The target was 2-C-methyl-D-erythritol 2,4-cyclodiphosphate synthase from Porphyromonas gingivalis.

Target sequence: MKKPFRIGFGFDVHRLSEGYPLWMGGVRLEHSKGLEGHSDADVLIHAICDALLGAAALRDIGYHFPPSDPQYKGIDSKILLARAMELVRSQGYELGNIDATIAAEQPKLNPHIPDMQRVLAEVIQVEVSDISLKATTTEKLGFTGREEGISAYAVALLIAAV

Starting nanobody, numbered sequentially along the chain: EVQLVESGGRLVRTGGSLRLSCAASGFIESIFLVGWFRQAPGKEREVVAAIVPNIGLPTHASFVKGRFTISRDNAKNTVYLQMNSLKPEDTAVYYCAAILRLTLTFDIRFDYWGQGTQVTVSS

Backbone model:
């Protein structure tokens, strides 16, 4: 019937452009460019949402948040994350842990990771130690290396609630 | 079924402050998100702020530029919108709306709306 564990994987990418704010893991970062999108374009939160939804077999964030619907314009990605977790919990699961990687040449993300972990843990209502975040460059290769976009990858483990 | 009742709208001068209230009743345990919207004459309805009451997570539209703050009082089942430094452009009917919890889908849609409260900001 209900499996004791489920896993999900999420991937997202957004274009990096001048004139946009940079949101990452629920934290506003100071940078000359930000991520384009219909929401705040928080690529890390979106990847995590897709991992959570995937673990629950509920498709992905794009399926649930069509960009054409004006009522979602400007919605904060932290709200989306809270919703994904509500849905996960309604299925009888709790978060086990999250492991995620952000691929970006600039800005440097490592100094901000502890703040991102705290924000995500608060939104999800779990311990900070349940959320592992990492940043890497692509060695100046490709669109990441040319600072044209930032991508994120996330894995989520769900545990059956008792 | 959920019922939402807004109050607090009135005439204020430019630069003034006003607090709107959205009182929820009925099956309030089913509420996931409460939002404030506004609609000026001849304009589309737009989101101003939203909050997830269970965890107190607020969000604000970028155009408010720190002038408005959404908050909640779960003991009173009420969500507030504190509006400071009001401008004539803030003149609108303000609506409270709610999204309910879902059991099978991730759909986010404001299904319940209040009747609205008029805010008028004079020069």
């Amino acid at each position: 019937m209900k499996k004791p564990f489920r896993i999900g994987f999420g991937f997202d990418v957004h274009r990096l452009s001048e004139g946009y704010p940079l949101w990452m893991g629920g934290v506003r970062l100071e940078h000359s460019k930000g991520l384009e999108g219909h929401s705040d374009a928080d690529v890390l939160i979106h990847a995590i949402c897709d991992a959570l939804l995937g673990a629950a077999a509920l498709r992905d964030i794009g399926y649930h948040f069509p960009p054409s619907d004006p009522q979602y314009k400007g919605i904060d990605s932290k709200i989306l994350l809270a919703r994904a977790m509500e849905l996960v919990r309604s299925q009888g699961y709790e978060l086990g842990n999250i492991d995620a990687t952000i691929a970006a040449e600039q800005p440097k993300l490592n100094p901000h990771i502890p703040d991102m972990q705290r924000v995500l843990a608060e939104v999800i209502q779990v311990e900070v130690s349940d959320i592992s975040l990492k940043a890497t460059t692509t060695e100046k290769l490709g669109f990441t290396g040319r600072e044209e976009g930032i991508s994120a990858y996330a894995v989520a483990l769900l545990i059956a609630a008792v | 079924e959920v019922q939402l009742v807004e109050s607090g709208g009135r005439l204020v001068r430019t630069g003034g402050s006003l607090r709107l209230s959205c009182a929820a009743s009925g099956f309030i345990e089913s509420i996931f998100l409460v939002g404030w919207f506004r609609q000026a004459p001849g304009k589309e309805r737009e989101v101003v702020a939203a909050i997830v009451p269970n965890i107190g997570l607020p969000t604000h539209a970028s155009f408010v530029k720190g002038r408005f703050t959404i908050s909640r009082d779960n003991a009173k089942n009420t969500v507030y919108l504190q509006m400071n430094s009001l401008k004539p452009e803030d003149t609108a009917v303000y609506y409270c709306a709610a999204i309910l919890r879902l059991t099978l889908t991730f759909d986010i849609r404001f299904d319940y709306w209040g009747q609205g409260t008029q805010v008028t900001v004079s020069s």

All structures and outcomes were computed rather than measured, with each effect judged by how a predicted interface scored.

## Candidate 1: F32S

Serine replaced CDR1 Phe32, which lay against the target's helical Ala82, Arg83 and Glu86. Predicted affinity fell, and the starting design remained the baseline. No reliable pose emerged, but serine was probably too small to cover the same surface.

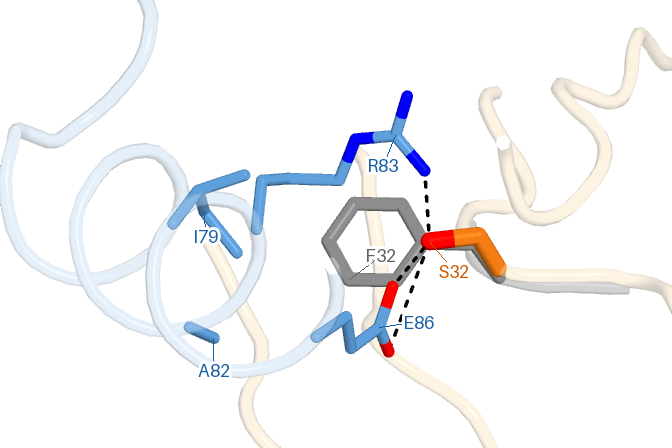
F32S is shown with the old side chain gray, the new one orange and target Ile79, Ala82, Arg83 and Glu86 blue. In every panel, a dashed line is a polar contact in that particular model; the discussion ignores those that don't recur across predictions.

## Candidate 2: F32Q+I55S

Phe32 became glutamine, while CDR2 Ile55, which touched target Val123 and Gln125, became serine. This candidate came out far behind in the prediction and could not be placed with confidence. Making two nonpolar contact residues polar plausibly weakened both patches, though their shares could not be separated.

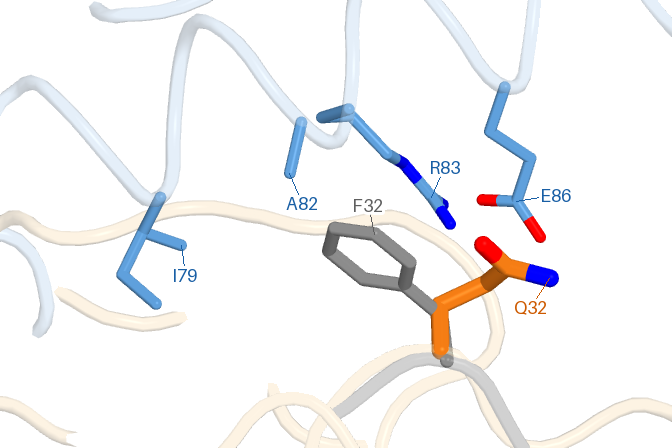
F32Q is overlaid on the baseline pose beside target Ile79, Ala82, Arg83 and Glu86.

## Candidate 3: T59Y

CDR2 Thr59, resting on target Asp76 and Ile79, was changed to tyrosine. Predicted affinity was about the same, so threonine stayed. Tyr59 kept both contacts, reached target Gly74 and Ile75, and hydrogen-bonded to the Gly74 backbone. Wider coverage of this loop apparently offered no net benefit.

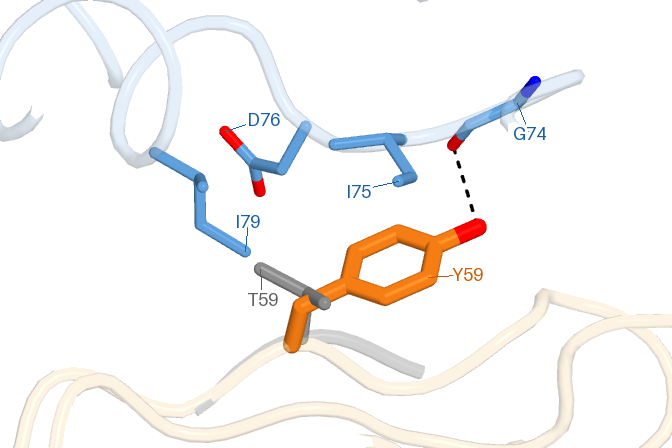
T59Y appears with target Gly74, Ile75, Asp76 and Ile79.

## Candidate 4: F32N+L104E

Asparagine replaced Phe32 against the target helix, and glutamate replaced CDR3 Leu104, which had no consistent partner. The pair was inferior by the score and was dropped. Its pose was uncertain. Loss of the ring was a likely cause, although the added charge could have contributed.

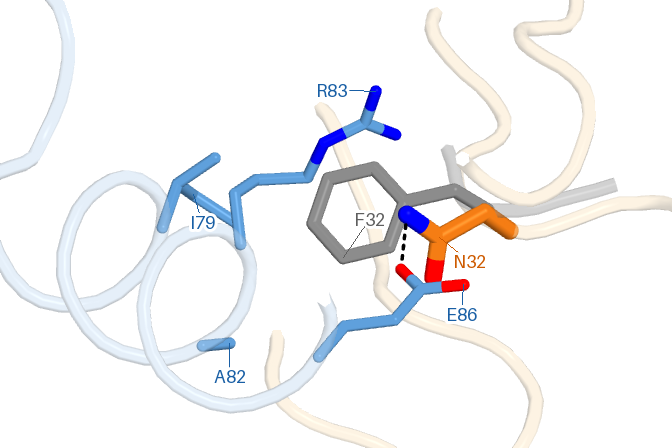
F32N is drawn near target Ile79, Ala82, Arg83 and Glu86.

## Candidate 5: I99V

CDR3 Ile99, which only grazed target Arg83, was shortened to valine. Predicted affinity rose, and this became the baseline. Val99 made equally little contact, but binder Phe32 now also reached target Ile79. The smaller side chain may have helped indirectly, by letting the neighbouring loops settle.

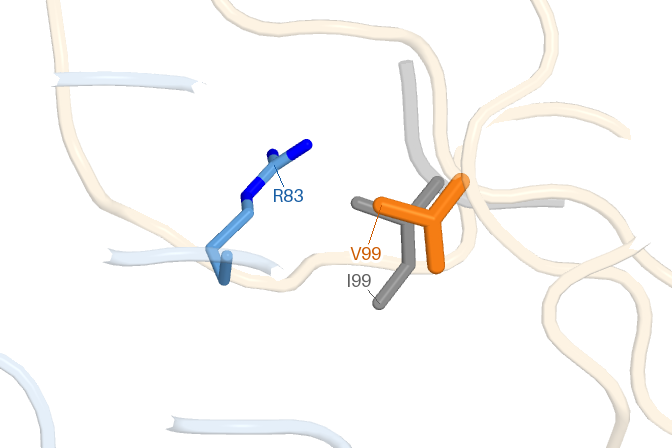
I99V is shown beside target Arg83.

## Candidate 6: F32N+R101N

Asparagine replaced both Phe32, then touching target Ile79, Ala82, Arg83 and Glu86, and CDR3 Arg101, which formed a salt bridge with Glu86. The result was expected to be a much weaker binder and was set aside. No dependable pose was available, but removing ring packing and a charge pair from one helix probably explained the fall.

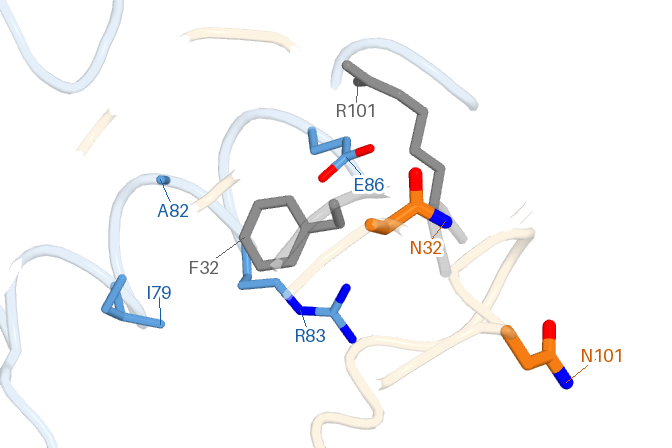
F32N+R101N appears with target Ile79, Ala82, Arg83 and Glu86.

## Candidate 7: F32Y+I108F

Phe32 gained a hydroxyl at the target helix, and CDR3 Ile108 became phenylalanine. The isoleucine had touched target Phe65 and Arg83 and made a backbone hydrogen bond to Tyr72. The candidate came out behind in the prediction, leaving the baseline unchanged.

Tyr32 hydrogen-bonded to the backbone of target Ile79 and Arg83, while Phe108 lay against target Phe65, Tyr72 and Leu80. Binder Leu100 and Asp107 lost their backbone bonds to Arg83 as other CDR3 contacts formed. The extra bulk may have rearranged the loop at a cost the new bonds did not repay.

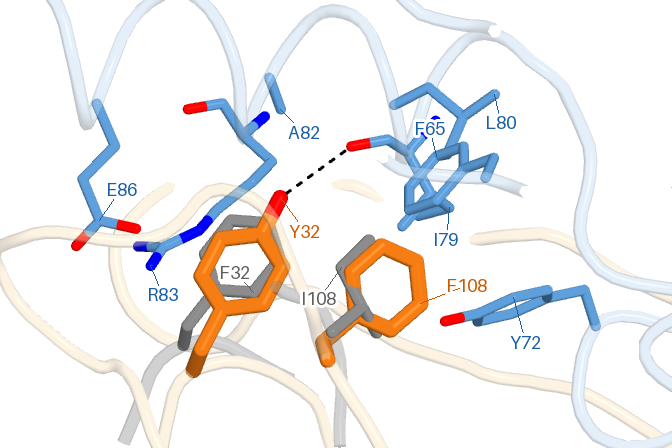
F32Y+I108F is shown among target Phe65, Tyr72, Ile79, Leu80, Arg83 and Glu86.

## Candidate 8: F32R+L102T

Arginine took the place of Phe32 on the target helix, and threonine replaced CDR3 Leu102, which brushed target Arg83, Glu86 and Ser90. Predicted affinity fell sharply, and neither substitution was kept. The pose was unresolved, though a flexible cation near target Arg83 seemed a poor substitute for a nonpolar ring.

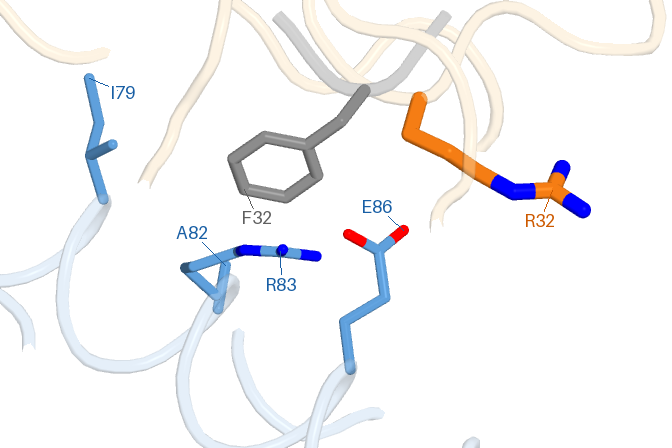
F32R is drawn with target Ile79, Ala82, Arg83 and Glu86.

## Candidate 9: F106H+I108L

Histidine replaced CDR3 Phe106, which sat among target Leu53, His64, Phe65, Arg83, Ala84 and Leu87. Leucine replaced Ile108, beside target Phe65 and Arg83. The pair finished roughly level by the score and was not adopted.

His106 retained packing only with Leu87 but made a backbone hydrogen bond to His64, while Leu108 added packing against target Tyr72 and Ile79. These gains may have offset the lost contacts, but neither substitution was tested alone.

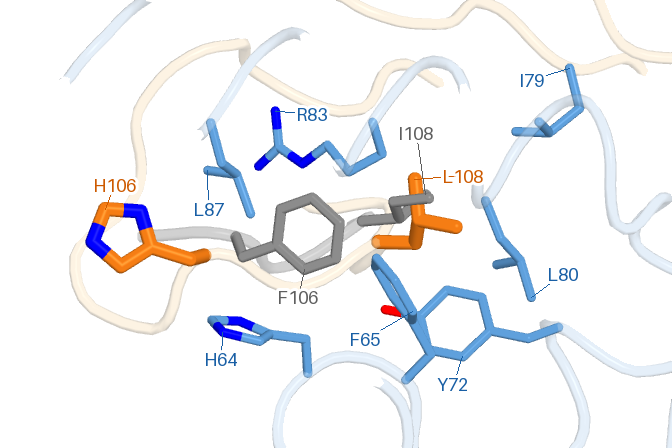
F106H+I108L appears among target His64, Phe65, Tyr72, Ile79, Arg83 and Leu87.

## Candidate 10: L102Y+F110Y

Two CDR3 residues became tyrosine: Leu102, in marginal contact with target Arg83, Glu86 and Ser90, and Phe110, which had no stable contact in the baseline. This candidate was superior by the score, and both substitutions were carried forward.

Tyr102 only skimmed target Arg83, Glu86 and Leu87, and Tyr110 found no lasting partner. Binder Ile108 gained a backbone hydrogen bond to target Gln71, while Phe106 lost its packing with Leu87. These contacts did not clearly explain the gain.

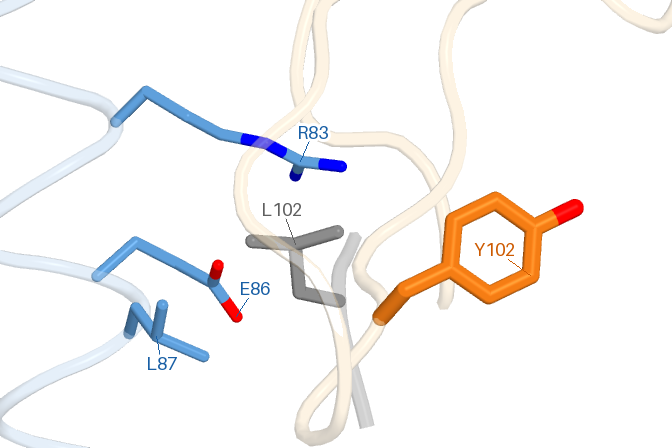
L102Y is shown near target Arg83, Glu86 and Leu87.

## Candidate 11: Y102F+L104G

Tyr102, lightly touching the target helix, lost its hydroxyl, and Leu104, then grazing target Leu87, became glycine. The pair came out ahead in the prediction and became the baseline.

Phe102 settled against target Glu86 and Ser90, with a backbone hydrogen bond to Glu86, while Gly104 still hardly touched Leu87. Glycine's flexibility and a less polar ring may together have let CDR3 fit the helix more closely.

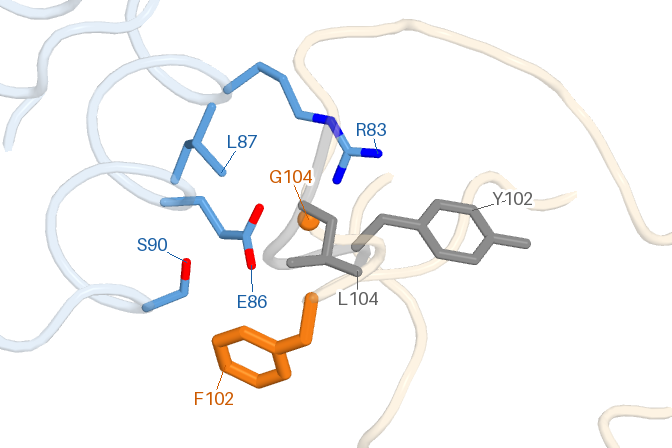
Y102F+L104G is drawn with target Arg83, Glu86, Leu87 and Ser90.

## Candidate 12: I108P

Proline replaced Ile108, which contacted target Phe65, Ile75 and Arg83 and had a backbone hydrogen bond to Gln71. Predicted affinity dropped steeply, so isoleucine stayed.

The pose shifted: Pro108 engaged target Tyr72 instead, and binder Phe106 lost its packing with target Leu53, Phe65 and Leu80. Proline's constrained backbone probably reshaped CDR3 and drew that ring out of its pocket.

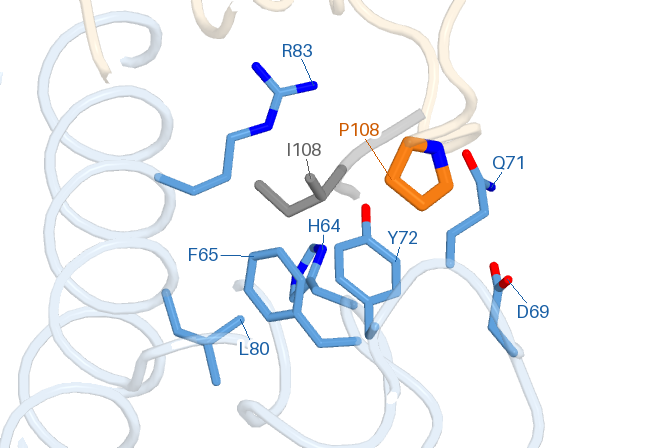
I108P appears with target His64, Phe65, Gln71, Tyr72, Leu80 and Arg83.

## Candidate 13: L33Y

CDR1 Leu33, which rested on target Ile79, became tyrosine. The candidate was far inferior by the score and was discarded. Without a trustworthy pose the cause remained uncertain, but a long, polar-tipped ring may not have fitted where two aliphatic side chains had met.

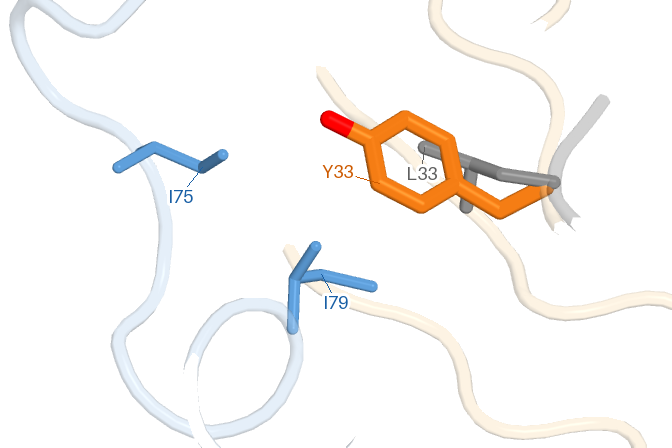
L33Y is shown beside target Ile75 and Ile79.

## Candidate 14: F32Y+F106M

Tyrosine replaced Phe32, on target Ala82, Arg83 and Glu86. Methionine replaced Phe106, enclosed by target Leu53, His64, Phe65, Leu80, Arg83 and Ala84. A much weaker binder was expected, and the baseline held.

Met106 reached most of the same residues, and Tyr32 again bonded to the target backbone at Ile79 and Arg83. However, binder Asp107 lost its salt bridge to Arg83, and Ile55 lost its packing with target Val123. Methionine may have filled the pocket less snugly, though Tyr32 had also featured in an earlier decline.

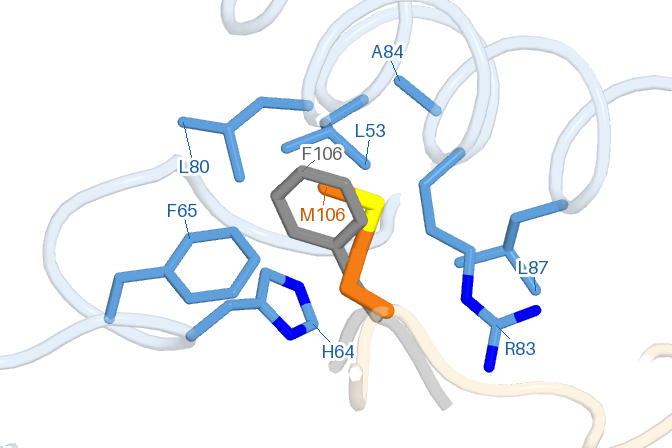
F106M is drawn among target Leu53, His64, Phe65, Leu80, Arg83, Ala84 and Leu87.

## Candidate 15: T103W+F106V

CDR3 Thr103, hydrogen-bonded to target Arg83, became tryptophan, and the pocket-filling Phe106 became valine. The prediction put this pair far behind, and it was not kept.

Trp103 merely brushed target Ser90, and Val106 reached only target His64, Phe65 and Leu87. The binder also lost the Asp107 salt bridge and the Phe102 backbone bond. An underfilled pocket and a thinner polar network probably both mattered.

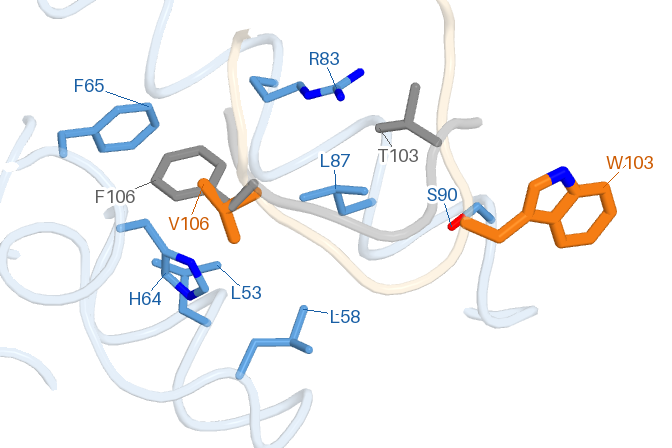
T103W+F106V appears with target Leu53, His64, Phe65, Arg83, Leu87 and Ser90.

## Candidate 16: T103I+D107N

Isoleucine replaced Thr103, which hydrogen-bonded to target Arg83, and asparagine replaced Asp107, which held the same arginine through a salt bridge and a backbone bond. Predicted affinity fell, and the baseline was retained.

Ile103 had no regular contact, and Asn107 kept only the backbone bond. Although binder Phe102 gained contact with target Leu87, depriving Arg83 of two polar side-chain partners probably outweighed it.

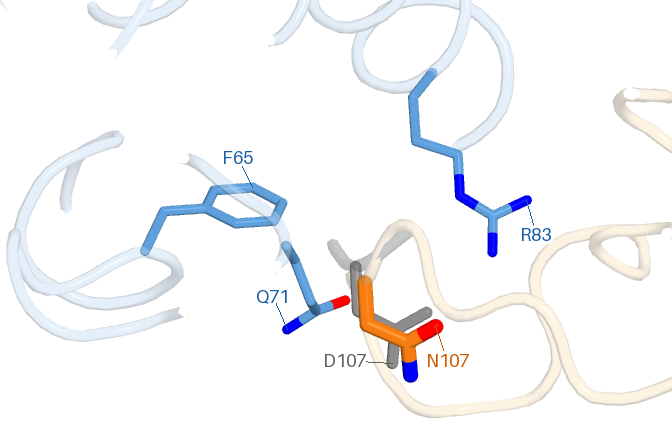
D107N is shown with target Phe65, Gln71 and Arg83.

## Final design

Candidate 11 was the best overall, carrying I99V+L102F+L104G+F110Y relative to the start. It was expected to be a much stronger binder than the starting design, and its interface was modelled with confidence.

Final sequence: EVQLVESGGRLVRTGGSLRLSCAASGFIESIFLVGWFRQAPGKEREVVAAIVPNIGLPTHASFVKGRFTISRDNAKNTVYLQMNSLKPEDTAVYYCAAVLRFTGTFDIRYDYWGQGTQVTVSS

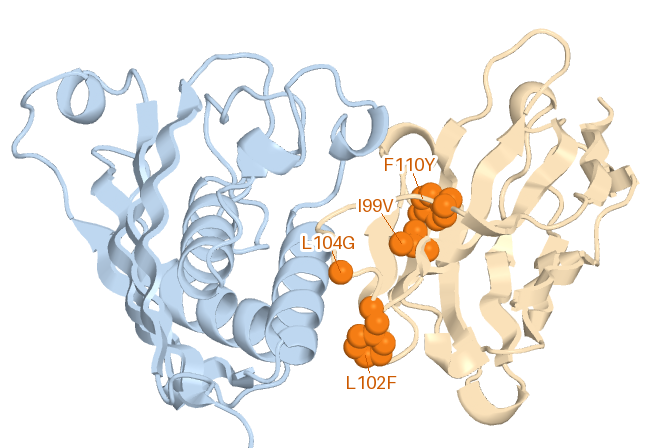
The final complex is shown with the target pale blue, the binder pale orange and the side chains that differ from the start as orange spheres.

## What the predictions favored

The favored interface centred on target Arg83 and the largely nonpolar pocket beside it. In CDR3, a hydroxyl at Thr103 and a negative charge at Asp107 met the arginine, supported by the Leu100 backbone. Phe106 filled the pocket lined by target Leu53, His64, Phe65 and Leu80, with aliphatic Ile108 alongside. Histidine at 106 was tolerated when paired with leucine at 108.

Along the target helix, the predictions favored phenylalanine at binder positions 32 and 102, the latter together with glycine at 104, as well as leucine at 33 and the smaller valine at 99. CDR2 Ile55 and Leu57 supplied nonpolar packing around target Val123.

The clearest things to avoid were serine at 32, tyrosine at 33 and proline at 108, each of which lowered predicted affinity alone. Combinations also fell behind when they put other polar groups at 32, placed methionine or valine at 106, or removed the side-chain partners of target Arg83. Added hydrogen bonds alone did not ensure a better prediction.